User: The target is an anti-sigma factor antagonist from Planctomycetia, possibly a single domain of it: MAERQRIAVQIIGEMAVVRFADKKIIDSSNIEDMGDEMLSIVTGDHIKHVLLNFDGVEFMSSAALNKLINMDREVKKVGGVLRLCNLRAEILEVFTLTRLNRVFDIRKTESEALKAFGVTV

The starting binder is this nanobody: QVQLQESGGGLVQPGGSLRLSCAASGRISSDPLYSWFRQAPGKEREFVAVAFWSLGLAFYADSVQGRFTVSRDDAKNTVYLQMNSLKPEDTAVYYCAIIDLDESEGFKRYWGQGTQVTVSA

Predicted structure:
């Protein structure tokens, strides 16, 4: 099993917290790897509660957004919950304009998102 | 540099249909996000539809779900909004928008000039 290169995963109880290696998620090869690595949390680690922490992420392309939509679908298929946090204002604006803010459960901070998962900080 | 031109608006009776077109010109990314908005007299501009073409997905406002359909001509930079079963409440100026995710400048949002749709007996 190859180590994850695009994301870092921290297991907290029954859930995973994901952090991203890239400030700009735009390279097509890296985006494919990121998508596969995120899905492996569900398919390989059998974890169905996932928090994506976008701290440090400055920009993402349409291809990256598509990977997030696919991840949300796969998590829901196994009865899990996907949440996002720490989206910078410019990225959050894109989500609002495209109604992705209604598709994803977005929390302001990691602490707020962990509370929503029932994890005490 | 991106210019959008809507067409296809007009006067139609309740229950009728219209097809709006949005032709884009200028430099755009390979997978920009296309969306439709509308603004009725005295109201704020509201979301109508968005398409994620590479995923084969579209999202619609609740008020138009099942009646409106977005599509694209694969050979052209043209997006369509098929509006069926039109109601007086659909009367508005309809705007096409593109959200272009360009890494060098962040994201860019482009609006068309709008096309009037009037649904009246």
């Amino acid at each position: 099993m190859a180590e994850r290169q695009r994301i870092a995963v921290q297991i907290i109880g029954e859930m995973a917290v994901v952090r991203f290696a890239d400030k700009k998620i735009i390279d097509s090869s890296n985006i494919e790897d990121m998508g596969d690595e995120m899905l492996s949390i569900v398919t390989g680690d059998h974890i169905k509660h996932v928090l994506l922490n976008f701290d440090g992420v400055e920009f993402m392309s349409s291809a990256a957004l598509n990977k997030l939509i696919n991840m949300d679908r796969e998590v829901k298929k196994v009865g899990g919950v996907l949440r996002l946090c720490n989206l910078r204002a410019e990225i959050l604006e894109v989500f609002t304009l495209t109604r992705l803010n209604r598709v994803f459960d977005i929390r302001k901070t990691e602490s707020e998102a962990l509370k929503a998962f029932g994890v005490t900080v | 540099q991106v210019q959008l031109q809507e067409s296809g608006g007009g006067l139609v009776q309740p229950g009728g249909s219209l097809r709006l077109s949005c032709a884009a010109s200028g430099r755009i990314s390979s997978d920009p996000l296309y969306s439709w908005f509308r603004q009725a007299p005295g109201k704020e501009r509201e979301f109508v539809a968005v398409a994620f073409w590479s995923l084969g997905l579209a999202f619609y406002a609740d008020s138009v779900q099942g009646r409106f359909t977005v599509s694209r001509d694969d050979a052209k930079n043209t997006v369509y909004l098929q509006m069926n079963s039109l109601k007086p409440e659909d009367t508005a100026v309809y705007y096409c928008a593109i959200i272009d995710l360009d890494e060098s400048e962040g994201f860019k949002r482009y609006w068309g000039q709008g096309t009037q749709v009037t649904v009246s007996a």

How does it sit on the target?

Advisor: All structures and binding effects here are computed; none are measured. Numbering is sequential along each chain, without an antibody scheme.

In CDR1, the D31 backbone hydrogen-bonds to target S62. In CDR2, S54 hydrogen-bonds to target N66, while F52, L55 and F59 together cover target N66, I69, L100 and V103. Framework F47 and V50 meet target R99 and T98. In CDR3, I99, L101 and F107 lie across target S61, S62, E93, V94 and L97. Binder E103 touches target I26 and F59, and binder R109 forms a salt bridge with target E93.

User: Taking that as the working design, does F59M+I99P weaken binding?

Advisor: Yes, predicted binding falls sharply. Binder F59 and I99 rest on target V103 and L97, whereas the variant cannot be placed reliably. Losing the aromatic ring may matter, or proline may distort the base of CDR3.

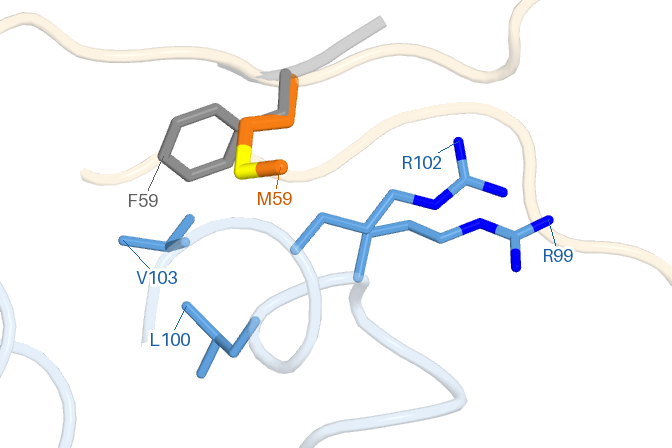
Binder F59M near target R99, R102 and V103, with the old side chain gray, the new one orange and target residues blue. Each close-up shows one of several predicted models, with close polar atoms joined by dashes; the text counts only contacts that most of the models share.

User: Does D31N+F107Y retain less affinity than the working design?

Advisor: Yes, it is predicted to retain less. Binder D31 bonds to target S62 and binder F107 covers target E93, V94 and L97. The variant's position is too uncertain to show what becomes of either contact.

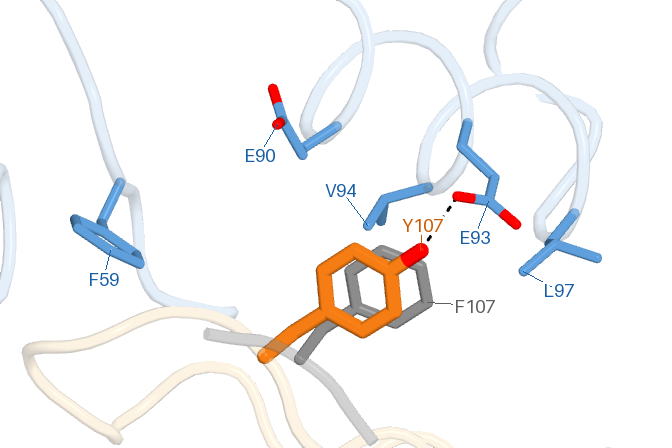
Binder F107Y beside target E93, V94 and L97.

User: What would you expect from L55V+L57F?

Advisor: Expect stronger binding, probably. Binder V55 keeps leucine's contacts with target N66 and I69 and adds a backbone hydrogen bond to R73. Where binder L57 only grazes target I69 and R73, F57 settles against I69 and V103, and binder F59 gains target R99 and R102. The ring may cover this hydrophobic patch better, though the mutations are not separated. Both enter the working design.

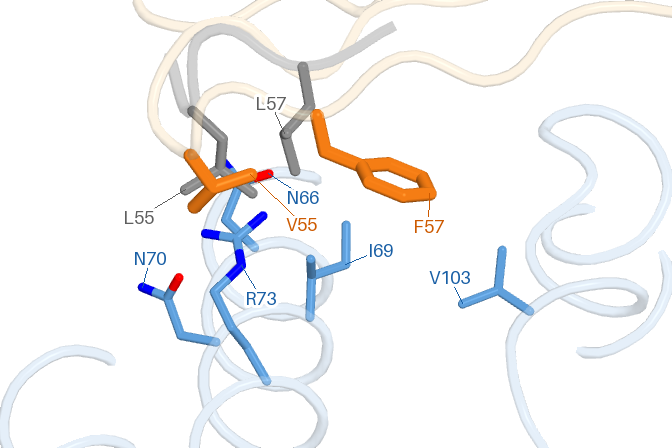
Binder L55V+L57F with target N66, I69, R73 and V103.

User: Predict the effect of F52Y+L101Y on complex formation.

Advisor: It is predicted to be strongly disfavoured. Binder F52 lies against target I69 and L100, and binder L101 against target S61, S62 and V94. No dependable arrangement emerges with the tyrosines; perhaps these sites cannot accommodate extra bulk or a buried hydroxyl.

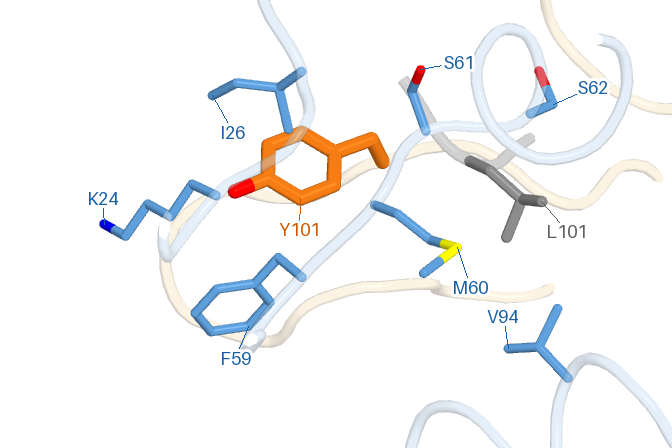
Binder L101Y near target S61, S62 and V94.

User: Does L33P weaken binding?

Advisor: No, it strengthens predicted binding and joins the working design. Binder L33 presses on target S62, while P33 only brushes S62 and T98, and binder D31 loses hydrogen bonds to target S62 and N66. The contacts don't explain the gain; proline might stiffen CDR1 in a useful shape.

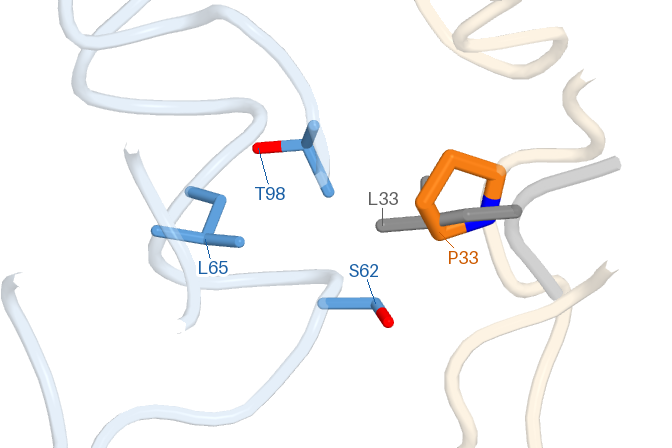
Binder L33P with target S62, L65 and T98.

User: Does V55L+F107G retain less affinity than the working design?

Advisor: Yes, far less is predicted. Binder V55 sits by target N66, I69 and R73, and binder F107 on target E93, V94 and L97, but the variant has no trustworthy placement. Glycine removes the ring and may loosen CDR3; leucine could also contribute.

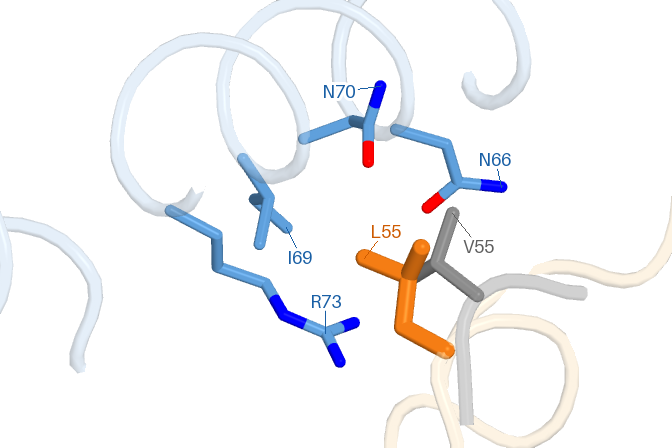
Binder V55L beside target N66, I69 and R73.

User: What would you expect if D31Y+S54N were applied?

Advisor: Expect weaker binding, likely. Before and after, binder position 31 only skims target S62, and position 54 skims target N66. The larger side chains add no packing, and the contacts leave the loss unexplained.

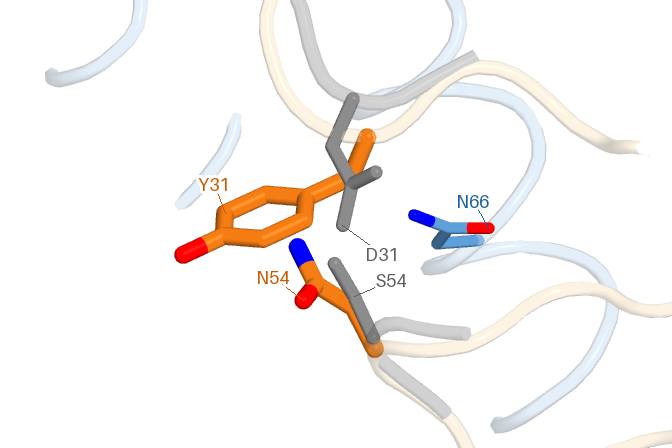
Binder D31Y+S54N near target N66.

User: Predict how V55T+F107D affects complex formation.

Advisor: It is predicted to be heavily disfavoured. Binder T55 keeps valine's contacts and adds a hydrogen bond to target N66, and the binder's S30 backbone gains one to target S62. Binder D107, however, loses the ring's hold on target E93, V94 and L97. That loss, with a negative charge near E93, seems the likelier cause.

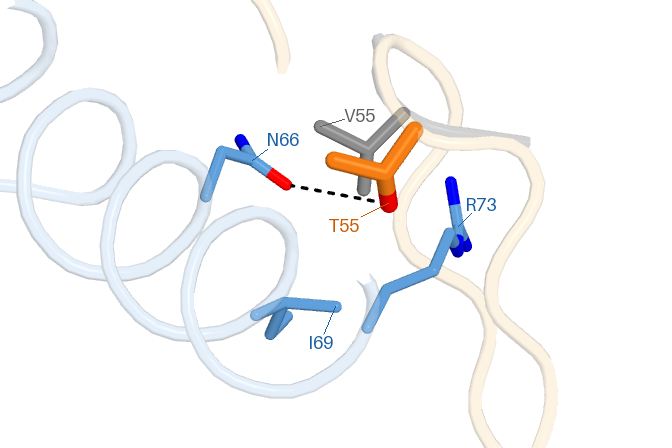
Binder V55T with target N66, I69 and R73.

User: Does L101Q+S104H weaken binding?

Advisor: Yes, it is predicted to. Binder L101 spans target S61, S62, L65 and V94, whereas Q101 meets only target F59 and S61. Binder F107 also loses target E93. Neither residue at binder position 104 makes lasting contact, so suspicion falls on the polar glutamine.

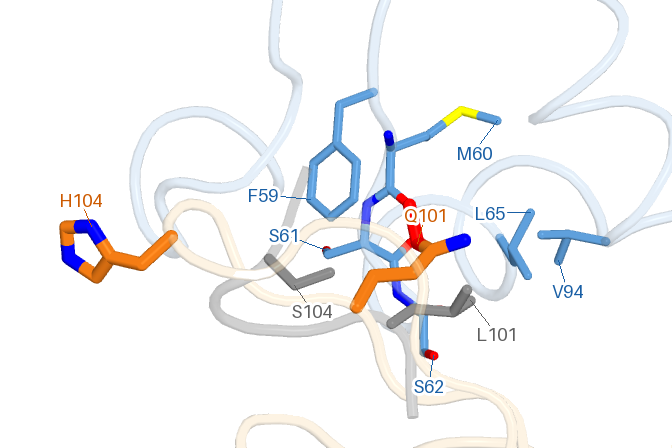
Binder L101Q+S104H with target F59, S61, L65 and V94.

User: Does S54A+I99L retain less affinity than the working design?

Advisor: No, it is predicted to hold more, and both mutations are carried forward. Binder A54 grazes target N66 as serine does, and binder L99 rests on target L97 as isoleucine does. Leucine's branching may fit better, but the contacts neither explain the gain nor assign credit.

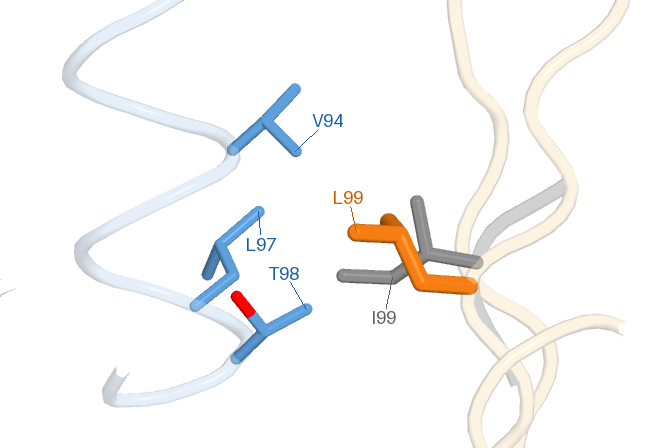
Binder I99L beside target V94, L97 and T98.

User: What would you expect from F107W?

Advisor: Expect roughly unchanged binding. Binder W107 preserves the packing on target E93, V94 and L97 and adds a hydrogen bond to E93, which may simply replace bonds to water. The working design stays as it is.

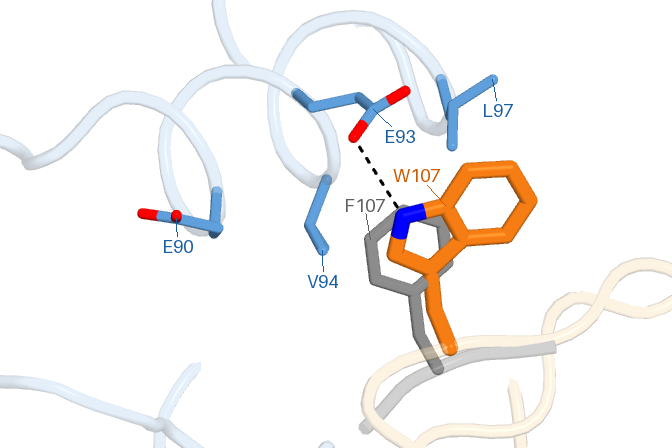
Binder F107W near target E93, V94 and L97.

User: Predict the outcome of L101A+F107L for the complex.

Advisor: Its formation is predicted to be much less favourable. Binder A101 meets target F59 and S61 but gives up S62, L65 and V94. Binder L107 meets target F59 and V94 but gives up E93 and L97. Shrinking both side chains probably leaves too much hydrophobic surface uncovered.

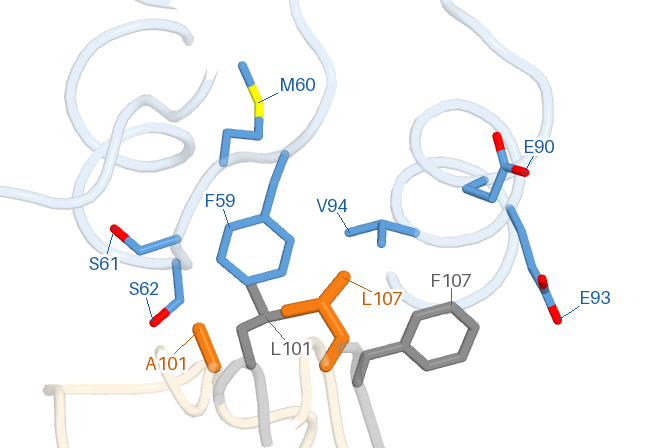
Binder L101A+F107L with target F59, S61, E93 and V94.

User: Does P32A+R109Y weaken binding?

Advisor: No, modelled binding looks unaffected. Binder position 32 still only brushes target S62. Binder Y109 keeps arginine's packing on target L97 and hydrogen-bonds to its backbone. Binder D31 gains packing on target S62 and A63 and a backbone hydrogen bond to N66, but binder L99 loses target L97. These changes may cancel, and the variant is not adopted.

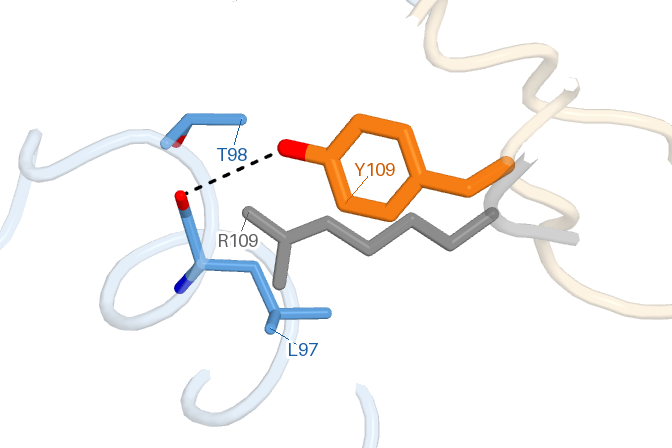
Binder R109Y beside target L97 and T98.

User: Does F57Y+F107L retain less affinity than the working design?

Advisor: Yes, its computed affinity is lower. Binder Y57 covers target I69 and V103 just as phenylalanine does. Binder L107 only skims target F59, E93 and V94 and misses L97. Lost ring packing is a plausible cause, though tyrosine's hydroxyl could also carry a cost.

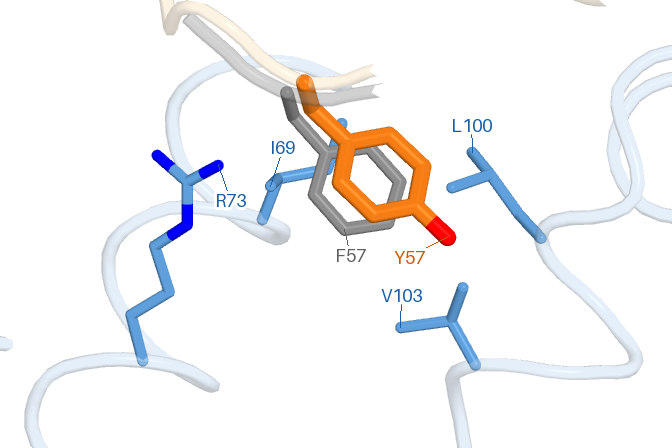
Binder F57Y near target I69 and V103.

User: What would you expect from L101Q alone?

Advisor: Expect weaker binding, likely. Of leucine's contacts with target S61, S62, L65 and V94, glutamine keeps only S61. Binder F107 also loses target E93 and L97, suggesting that L101 both fills a partly hydrophobic site and steadies the nearby ring.

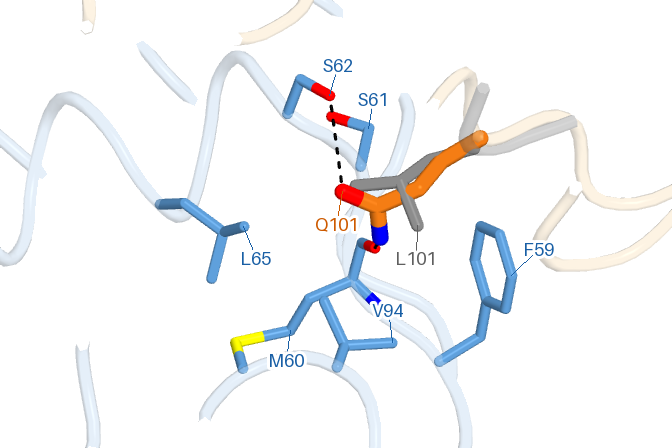
Binder L101Q with target S61, S62, L65 and V94.

User: Predict the effect of V55L alone on complex formation.

Advisor: It is predicted to be strongly disfavoured. Binder L55 keeps valine's packing on target N66 and I69 and the backbone bond to R73, and even reaches N70. Those contacts don't account for the drop; the longer side chain may crowd the helix.

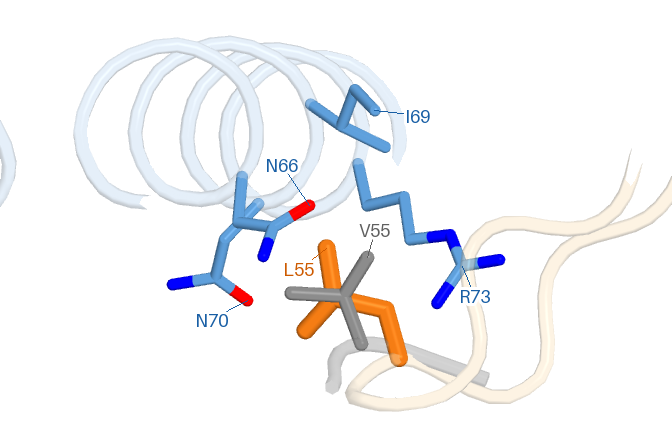
Binder V55L near target N66, I69, N70 and R73.

User: Does P32A+F107W weaken binding?

Advisor: No, it strengthens predicted binding and becomes the working design. Binder A32, like proline, hardly meets target S62, but neighbouring D31 gains packing on target S62 and A63 and a backbone hydrogen bond to N66. Binder W107 keeps target E93 and L97, hydrogen-bonds to E93 and loses V94, while binder E103 loses target I26.

Both P32A variants show the D31 gains, so alanine may let CDR1 settle closer. Since F107W alone and P32A+R109Y are each about neutral, the benefit may depend on the pairing.

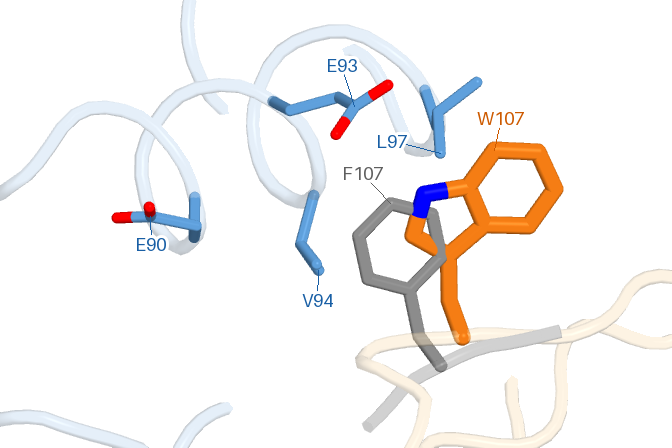
Binder F107W beside target E93, V94 and L97.

User: Which design is best overall, and what does this target want from a binder?

Advisor: The best carries P32A+L33P+S54A+L55V+L57F+I99L+F107W: QVQLQESGGGLVQPGGSLRLSCAASGRISSDAPYSWFRQAPGKEREFVAVAFWAVGFAFYADSVQGRFTVSRDDAKNTVYLQMNSLKPEDTAVYYCAILDLDESEGWKRYWGQGTQVTVSA

It is predicted to bind far better than the start, with a confidently modelled interface.

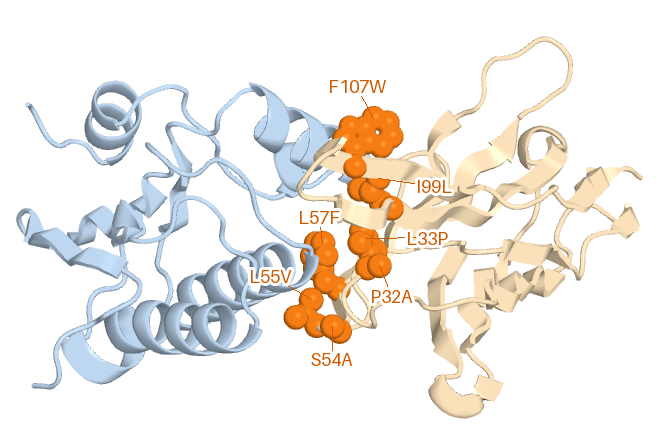
The whole final complex, with the target pale blue, the binder pale orange and side chains that differ from the start as orange spheres.

The predictions favour well-fitted hydrophobic cover over the target's helices. Binder aromatics F52, F57 and F59 share the surface around target I69, L100 and V103, with binder F47 against target R99. Compact valine suits binder position 55, beside target N66 and I69.

In CDR3, they favour leucine at 99 on target L97, leucine at 101 reaching target L65 and V94, and phenylalanine or tryptophan at 107 over target E93 and L97. In CDR1, they favour P33, with A32 when W107 is present. Polar links complete the interface: binder D31, W107 and R109 hydrogen-bond to target N66, E93 and the L97 backbone respectively, and binder E103 forms a salt bridge with target K24.

The predictions argue most directly against leucine at binder position 55 and glutamine at 101. Paired mutations also caution against non-aromatic residues at 107, alanine or tyrosine at 101, and proline at 99. An extra contact or hydrogen bond does not by itself promise better predicted binding.